Engineer: Which surface of the target does this antibody Fv cover?

Analyst: A largely helical face, with adjoining loops, on a molybdopterin-guanine dinucleotide biosynthesis protein from Propionibacteriaceae. Every structure here, and every gain, loss or tie, is computed rather than measured.

Engineer: The target sequence is MPHEDSPEKLARMHTWLDLVATEAGVEPEALAANQDALLDLISTVAHGPSRPGAPLTAFLVGVAVGRGADAADLIGRVDRLAAQTPS

The starting design, our first incumbent, is VH: EVQLLESGGGLVQPGGSLRLSCAASGFTFSSSKMSWVRQAPGKGLEWVSTITYDGITTYDAESVKGRFTISRDNSKNTLYLQMNSLRAEDTAVYYCAKIPSFLDDFDYFQYSDPWGQGTLVTVSS VL: QSALTQPRSVSGSPGQSVTISCTGTRSDVGNLYNVSWYQQHPGKAPKVIIYDVSKRPSGVPDRFSGSKSGNTASLTISGLQAEDEADYYCSAKVLGQYLFGGGTKVTVL

Modelled complex:
Amino acid sequence: MPHEDSPEKLARMHTWLDLVATEAGVEPEALAANQDALLDLISTVAHGPSRPGAPLTAFLVGVAVGRGADAADLIGRVDRLAAQTPS
Amino acid sequence: EVQLLESGGGLVQPGGSLRLSCAASGFTFSSSKMSWVRQAPGKGLEWVSTITYDGITTYDAESVKGRFTISRDNSKNTLYLQMNSLRAEDTAVYYCAKIPSFLDDFDYFQYSDPWGQGTLVTVSS
Amino acid sequence: QSALTQPRSVSGSPGQSVTISCTGTRSDVGNLYNVSWYQQHPGKAPKVIIYDVSKRPSGVPDRFSGSKSGNTASLTISGLQAEDEADYYCSAKVLGQYLFGGGTKVTVL
């Protein structure tokens, strides 16, 4: 049985992502608003259609959002695509 | 030991409002996703609402959207459900449930464990 | 009208095996990649017995097992015991939503 994530692990994740956001010139609020949905999507992809495709799926979503796609809508559409795709 | 204790249930007329509370202890509340799940008498489980650890994202079942609002106060280790415009079909035992977080190797397992004992809401004239 | 369909009841004698099916009927549920199972005794809160299709939390006996094929998940209880008499619910997560099956009553004869 996996152990539940500690508060320290979550804090380390946020510290790292703050550094990445600063380096990339990205507002951290955009990540916070989409974090739960993206983690959920990536898990679905990894356990279903393609584990190695999971982080690459996040990249494609990011590219499209950067070009003007609505993040919540796109994440939802890709999640439904993953659910419909046999592994 | 993780403990979840719901309160605030009772008898209310249709159209009325009620606020449920869930007091949490035995874990780091501010790091956990939380949910409300209800069960009408003699019926099955129905998910109601979920809130992320920081409160930024909420999800509501279509049957309660616009009427119910999940919230949390991490300084008080308390989860809330504000229920407005109550209807007879909202009559149920309301459970608060913890959703553990697992963030390893693209694993984000999301199941409800543990659950509180529930609080009964009865919506009746 | 649940998006997850379970039989209303199953029964077995002590020592036998019973299997409960959970079939996804909506396209957004799809291939059931994230199925959990909950046991509920009368008057008690539900308790998780299987997560991620086939994994058991600590303290759940190994006579409980889960599997899936396509859009159908299965919970199998082997070596059936009197205390296994309860209601069982499957659950799947669709982004932002949690769905429960209608529940299956297991009767131990």
């Amino acid at each position: 049985m996996p152990h539940e994530d500690s508060p320290e692990k979550l804090a380390r994740m946020h510290t790292w992502l703050d550094l990445v956001a600063t380096e990339a010139g990205v507002e951290p609020e955009a990540l916070a608003a989409n974090q739960d949905a993206l983690l959920d999507l990536i898990s679905t992809v990894a356990h279903g259609p393609s584990r190695p495709g999971a982080p690459l799926t996040a990249f494609l979503v990011g590219v499209a959002v950067g070009r003007g796609a609505d993040a919540a809508d796109l994440i939802g559409r890709v999640d439904r695509l993953a659910a419909q795709t046999p592994s | 030991e993780v403990q979840l204790l719901e309160s605030g249930g009772g008898l209310v007329q249709p159209g009325g409002s009620l606020r449920l509370s869930c007091a949490a202890s035995g874990f780091t509340f501010s790091s956990s996703k939380m949910s409300w799940v209800r069960q009408a008498p003699g019926k099955g489980l129905e998910w109601v609402s979920t809130i992320t650890y920081d409160g930024i994202t909420t999800y509501d079942a279509e049957s309660v959207k616009g009427r119910f609002t999940i919230s949390r106060d991490n300084s008080k280790n308390t989860l809330y459900l504000q229920m407005n415009s109550l209807r007879a079909e909202d009559t149920a035992v309301y459970y608060c449930a913890k959703i553990p977080s697992f963030l390893d190797d693209f694993d984000y397992f999301q199941y409800s464990d543990p659950w509180g004992q529930g609080t009964l809401v009865t919506v009746s004239s | 009208q649940s998006a997850l369909t379970q039989p209303r009841s199953v029964s077995g004698s002590p020592g036998q095996s019973v299997t409960i099916s959970c079939t996804g009927t909506r396209s957004d549920v799809g291939n059931l990649y994230n199925v959990s199972w909950y046991q509920q005794h009368p008057g008690k809160a539900p308790k998780v017995i299987i997560y991620d299709v086939s994994k058991r939390p600590s303290g759940v006996p190994d006579r409980f097992s889960g599997s899936k094929s396509g859009n159908t998940a299965s919970l199998t209880i082997s070596g059936l015991q009197a205390e296994d008499e309860a209601d069982y619910y499957c659950s799947a997560k669709v982004l932002g939503q949690y769905l429960f099956g209608g529940g299956t009553k297991v009767t131990v004869l």

Numbering is sequential along each chain. What about Y to N at light position 33?

Analyst: The tyrosine rests against target G48, P49, A83 and S87 and hydrogen-bonds to the backbone of T85 and S87. The mutant is predicted to bind worse. Asparagine has no reliable modelled placement, and may be too short to bridge these loops.

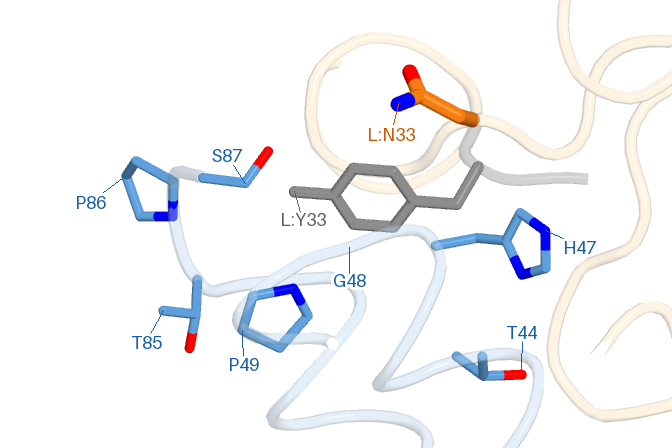
Y to N at light position 33 near target P49 and S87, with the old side chain gray, the new orange and target residues blue. Each close-up shows one of several predicted models, with close polar atoms joined by dashes; the description keeps to bonds found in a majority of the models.

Engineer: And T to I at heavy position 28?

Analyst: Threonine lies against target P7. Predicted affinity holds steady. Isoleucine meets the same proline, apparently reaching nothing new.

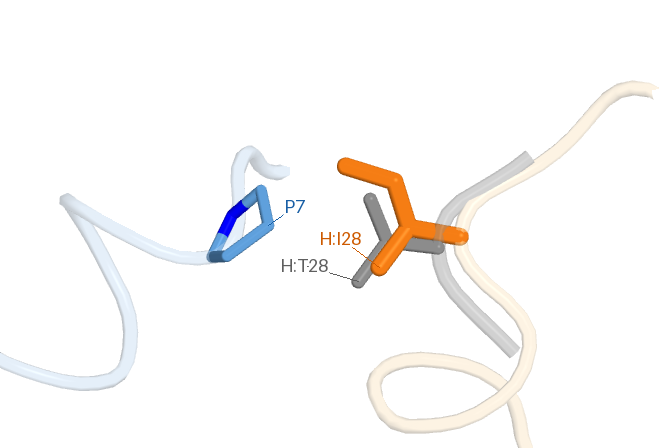
T to I at heavy position 28, beside target P7.

Engineer: What does T to D at heavy position 57 do?

Analyst: Threonine only brushes target A32 and A33. The mutation is computed to be neutral. Aspartate grazes these and D36, probably too lightly for its charge to matter.

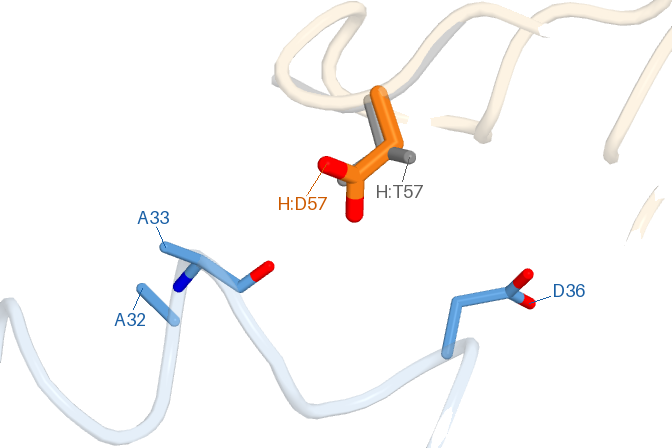
T to D at heavy position 57, with target A32, A33 and D36.

Engineer: L to N at light position 95?

Analyst: Leucine nestles among target A37, D40, I75 and D79. Predicted binding is about the same. Asparagine trades that packing for a backbone hydrogen bond with D79, perhaps an even exchange.

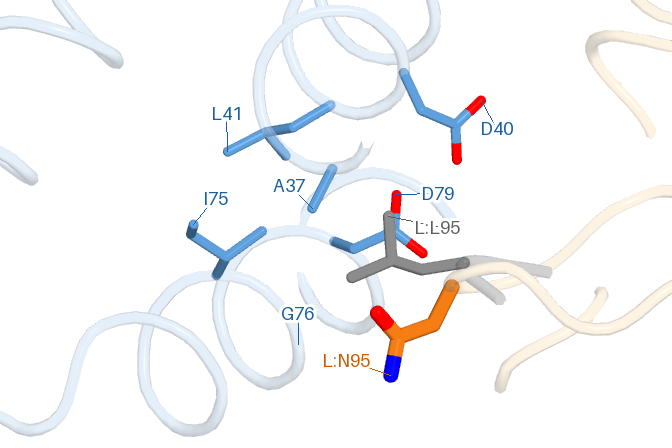
L to N at light position 95, near target D40, I75 and D79.

Engineer: How about T to W at heavy position 28?

Analyst: Again we start from threonine against target P7. Predicted affinity rises, and this mutant becomes the incumbent. Tryptophan spreads across target D5, S6 and P7, while heavy S31 gains a hydrogen bond to the D5 backbone and packing against P7 and L10. The broad ring likely covers surface that threonine and isoleucine cannot reach.

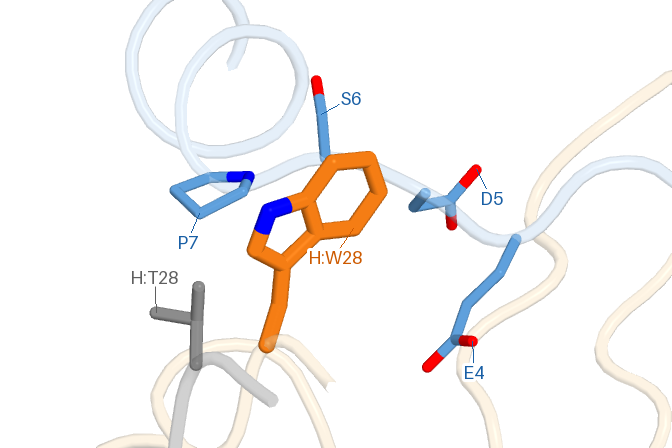
T to W at heavy position 28, alongside target D5, S6 and P7.

Engineer: L to I at heavy position 103?

Analyst: Leucine contacts target D5 and L39, with a backbone hydrogen bond to D5. Predicted affinity hardly moves. Isoleucine keeps that bond and the L39 contact and adds a backbone bond with target K9, so either hydrophobic shape seems to fit.

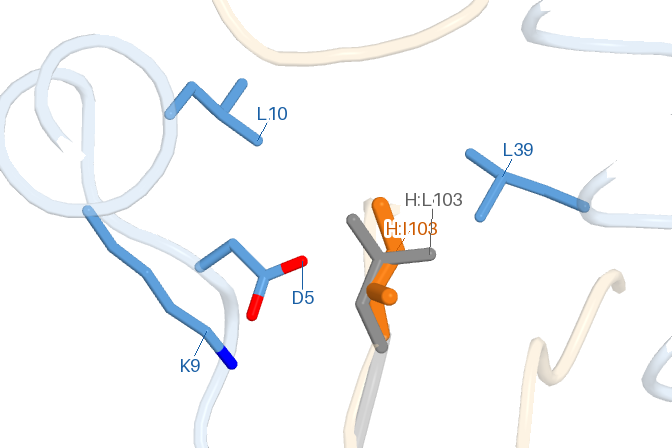
L to I at heavy position 103, with target D5, K9 and L39.

Engineer: And L to K at heavy position 103?

Analyst: This replaces the same leucine against target D5 and L39. It is predicted to impair binding. Lysine merely skims target E4, and heavy W28 loses D5 and S6. A charged side chain probably sits poorly in this partly hydrophobic spot.

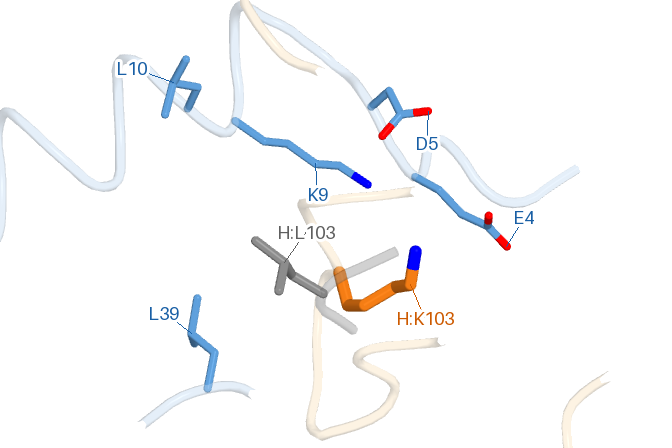
L to K at heavy position 103, with target E4, D5 and L39.

Engineer: S to T at heavy position 32?

Analyst: Serine scarcely reaches target E4. The mutation is computed to be neutral. Threonine makes no lasting contact, so little seems to be gained or lost.

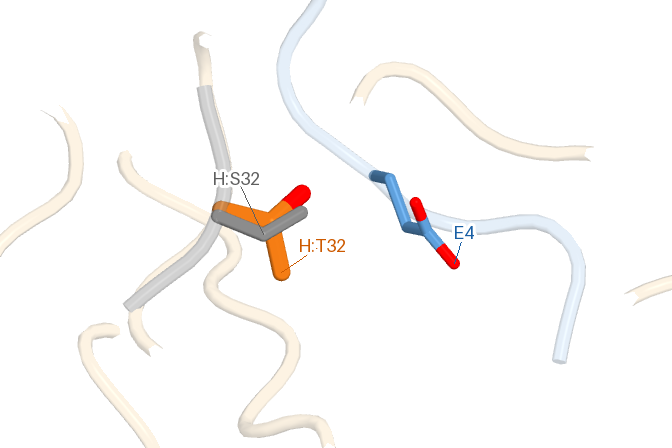
S to T at heavy position 32, near target E4.

Engineer: What about S to E at heavy position 32 with Y to W at light position 51?

Analyst: The serine grazes target E4, and the tyrosine leans on target M1. Predicted affinity falls. Tryptophan shifts to target P2, while glutamate comes close to the acidic E4 and D5. Repulsion is plausible, though neither mutation is isolated.

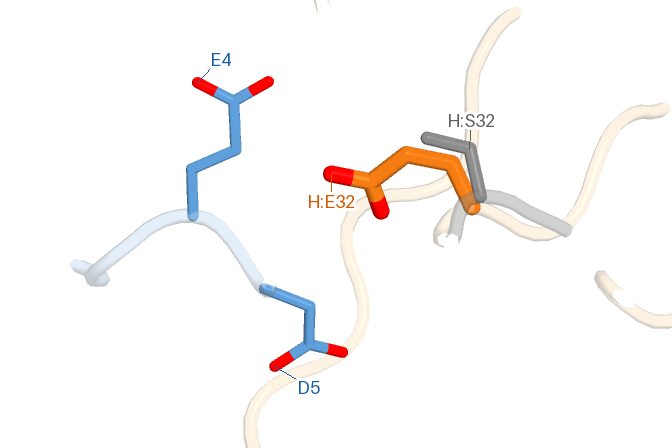
S to E at heavy position 32, near target E4 and D5.

Engineer: Y to R at heavy position 108, plus S to E at light position 58?

Analyst: The tyrosine lies along target D36, L39 and D40, hydrogen-bonding to D36 and, through backbone, to S43. The serine brushes target M1. Together they leave predicted binding roughly level. Glutamate still brushes M1, but arginine moves against target H47, near the positive R51. The contacts don't explain why this costs so little.

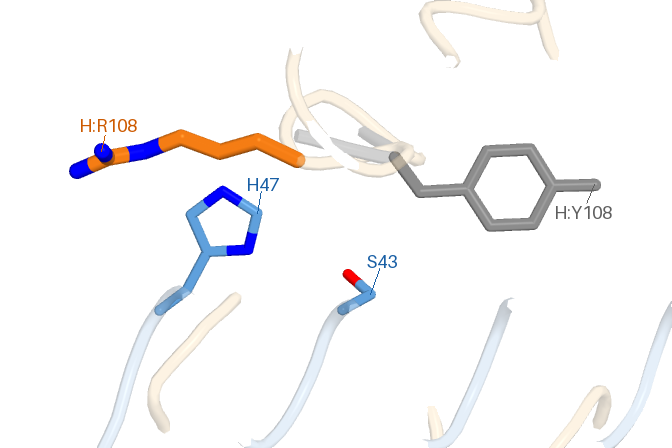
Y to R at heavy position 108, with target S43 and H47 and the old binder overlaid on the new pose.

Engineer: K to R at light position 93, with L to N at light position 95?

Analyst: Lysine forms a salt bridge with target D40 and a hydrogen bond to T44; leucine sits among target A37, D40, I75 and D79. The pair is computed to be neutral. Arginine keeps the salt bridge, which may suffice, while asparagine only skims target G76 and D79.

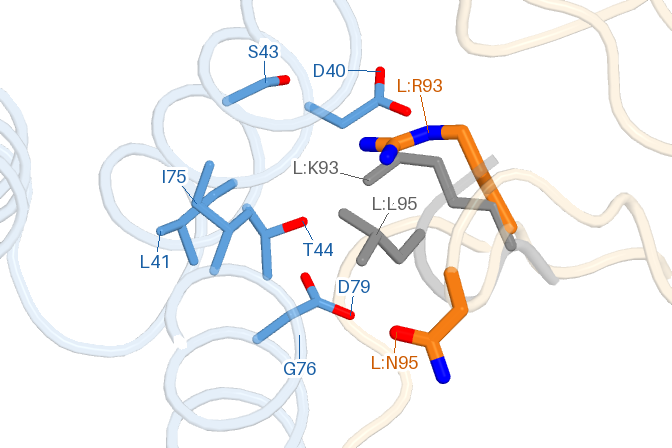
K to R at light position 93 and L to N at light position 95, around target D40 and D79.

Engineer: S to M at heavy position 31?

Analyst: Serine hydrogen-bonds to the backbone of target D5 and touches P7 and L10. The mutation is computed to be unfavorable. Methionine keeps the packing without the bond, while heavy W28 loses D5 and S6 and heavy Y53 loses L10. Its length may crowd those neighbours.

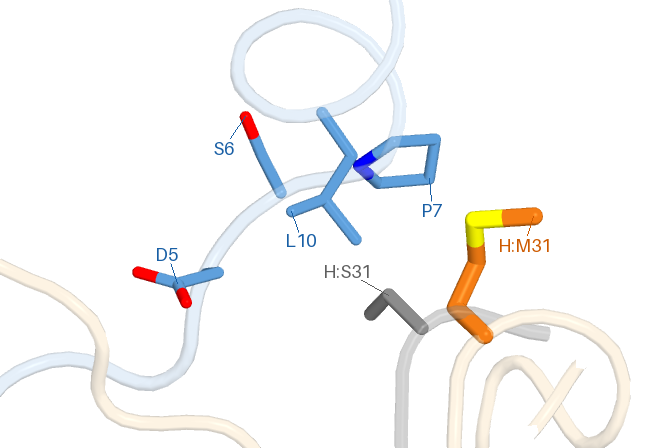
S to M at heavy position 31, with target D5, P7 and L10.

Engineer: N to S at light position 31?

Analyst: Asparagine hydrogen-bonds to the backbone of target A83. This mutant is predicted to bind worse. Serine preserves that bonding, so local contacts offer no explanation. Farther away, heavy D104 loses its salt bridge to target K9 and heavy D105 its backbone bond with R51, which might contribute.

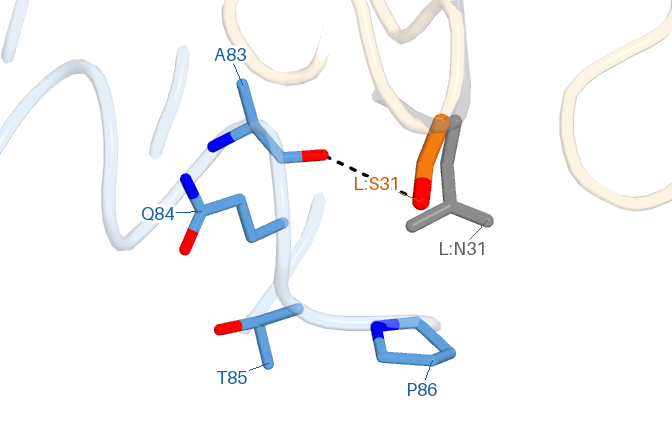
N to S at light position 31, beside target A83 and Q84.

Engineer: D to Y at light position 28?

Analyst: Aspartate rests against target R80. Predicted affinity is essentially unchanged. Tyrosine rests there too, suggesting that this contact needs no negative charge.

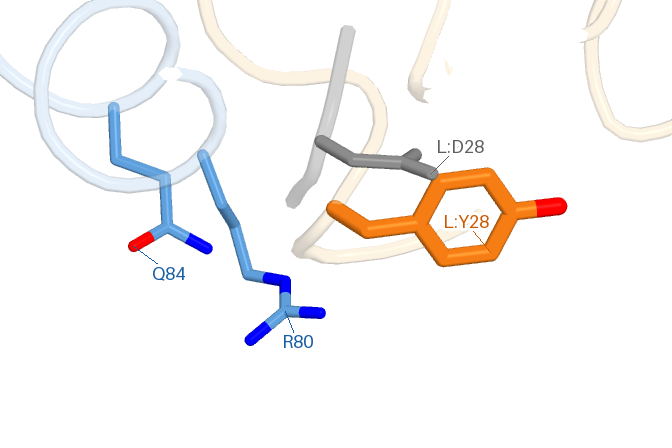
D to Y at light position 28, with target R80 and Q84.

Engineer: What if the heavy chain takes S to V at position 31, F to N at position 102 and Q to N at position 110?

Analyst: Serine touches target P7 and L10 and bonds to the D5 backbone. Phenylalanine covers target P2, H3 and E4, with a backbone bond to D5, and glutamine hydrogen-bonds to target D40. The combination is predicted to improve binding and becomes the incumbent. Heavy V31 keeps P7 and L10, heavy N102 bonds to the target H3 backbone, and heavy N110 bonds to target S43. Valine, like methionine, gives up the D5 bond, but may fit more compactly. No single mutation can be credited.

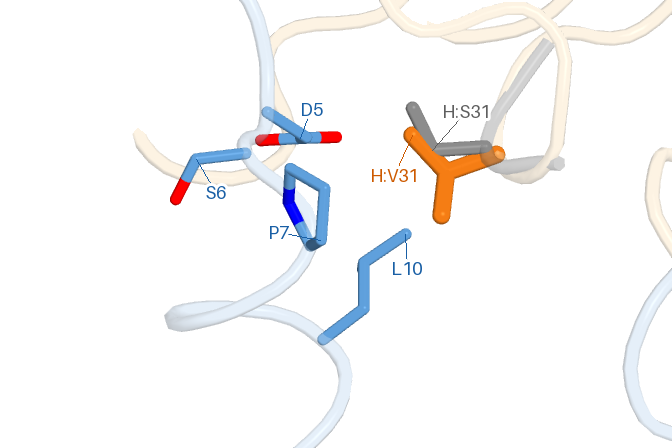
S to V at heavy position 31, with target D5, P7 and L10.

Engineer: T to S at heavy position 52, with F to D at heavy position 109?

Analyst: Threonine presses against target D36, and phenylalanine against D40. Predicted affinity rises, making this the incumbent. Both contacts persist, although the aspartate sits near the like charges of D36 and D40. Heavy Y53 regains contacts with target L10 and Q35 that the previous incumbent lacks, and heavy T57 settles against D36. Smaller side chains may let the loops seat better, but their separate effects are unknown.

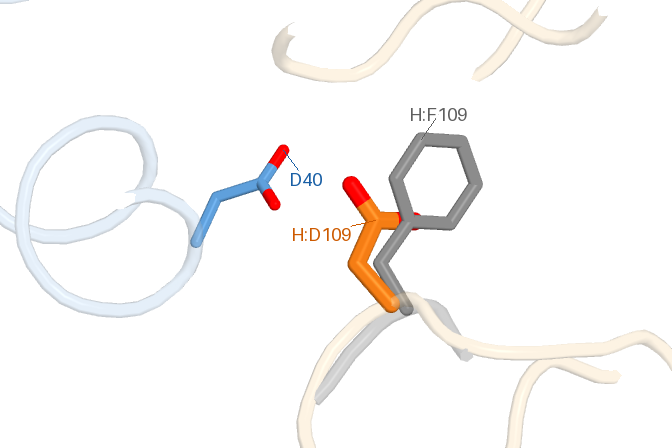
F to D at heavy position 109, beside target D40.

Engineer: Y to H at heavy position 53, with Y to T at heavy position 108?

Analyst: Heavy Y53 touches target L10 and hydrogen-bonds to H14 and Q35. Heavy Y108 lies along target D36, L39 and D40, bonding to D36 and S43. This mutant is predicted to bind far worse. Histidine retains only L10, threonine only the backbone bond with S43, and heavy Y59 loses its bond to D36. The shorter side chains probably cannot reach their partners. Since the mutant with arginine at 108 holds level, the loss cannot simply be pinned on that position.

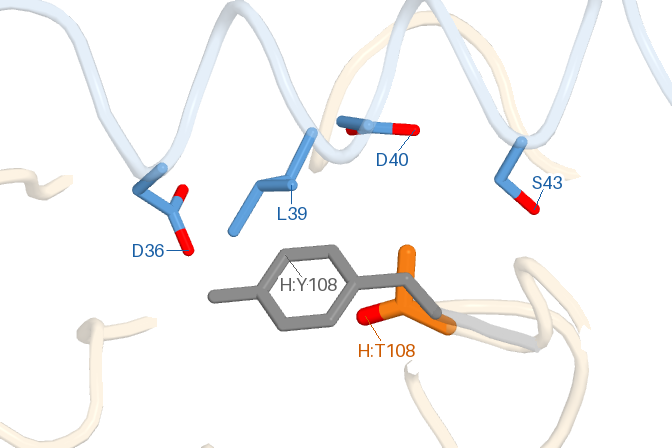
Y to T at heavy position 108, with target D36, L39, D40 and S43.

Engineer: Which design comes out best overall?

Analyst: The incumbent carrying heavy W28, V31, S52, N102, D109 and N110, with the light chain unchanged. It is predicted to bind far better than the start, with a confidently modelled interface.

Its sequence is VH: EVQLLESGGGLVQPGGSLRLSCAASGFWFSVSKMSWVRQAPGKGLEWVSTISYDGITTYDAESVKGRFTISRDNSKNTLYLQMNSLRAEDTAVYYCAKIPSNLDDFDYDNYSDPWGQGTLVTVSS VL: QSALTQPRSVSGSPGQSVTISCTGTRSDVGNLYNVSWYQQHPGKAPKVIIYDVSKRPSGVPDRFSGSKSGNTASLTISGLQAEDEADYYCSAKVLGQYLFGGGTKVTVL

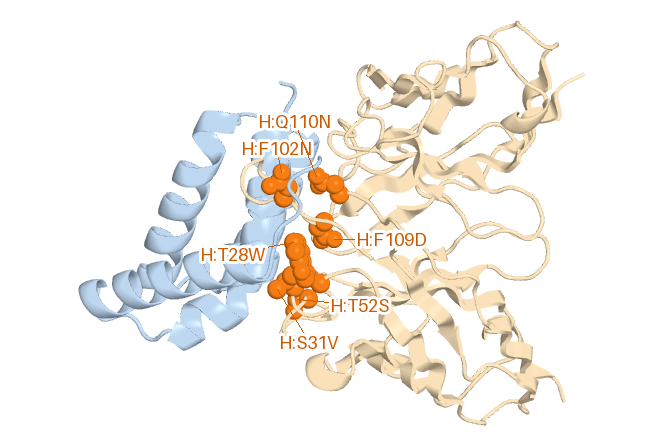
The final complex, target pale blue and binder pale orange, with side chains that differ from the start as orange spheres.

Engineer: So what does this target want from a binder?

Analyst: The predictions favor covering the target's D5 to L10 stretch with a broad aromatic at heavy 28 and, more tentatively, a compact residue at heavy 31. Heavy 103 suits leucine or isoleucine against target L39, and light 33 favors tyrosine across the target loops. Tyrosines at heavy 53 and 108 are worth keeping, though their individual contributions are unresolved.

The modelled interface also pairs charges: heavy K33 with target D36, heavy K98 with E4, heavy D104 with K9, and lysine or arginine at light 93 with D40. Heavy 57, light 28 and light 95 tolerate the substitutions tried.

The predictions disfavor lysine at heavy 103, methionine at heavy 31, serine at light 31, asparagine at light 33, and shrinking both heavy tyrosines together. Glutamate at heavy 32 is suspect, yet heavy D109 shows that a nearby like charge need not rule out a predicted gain.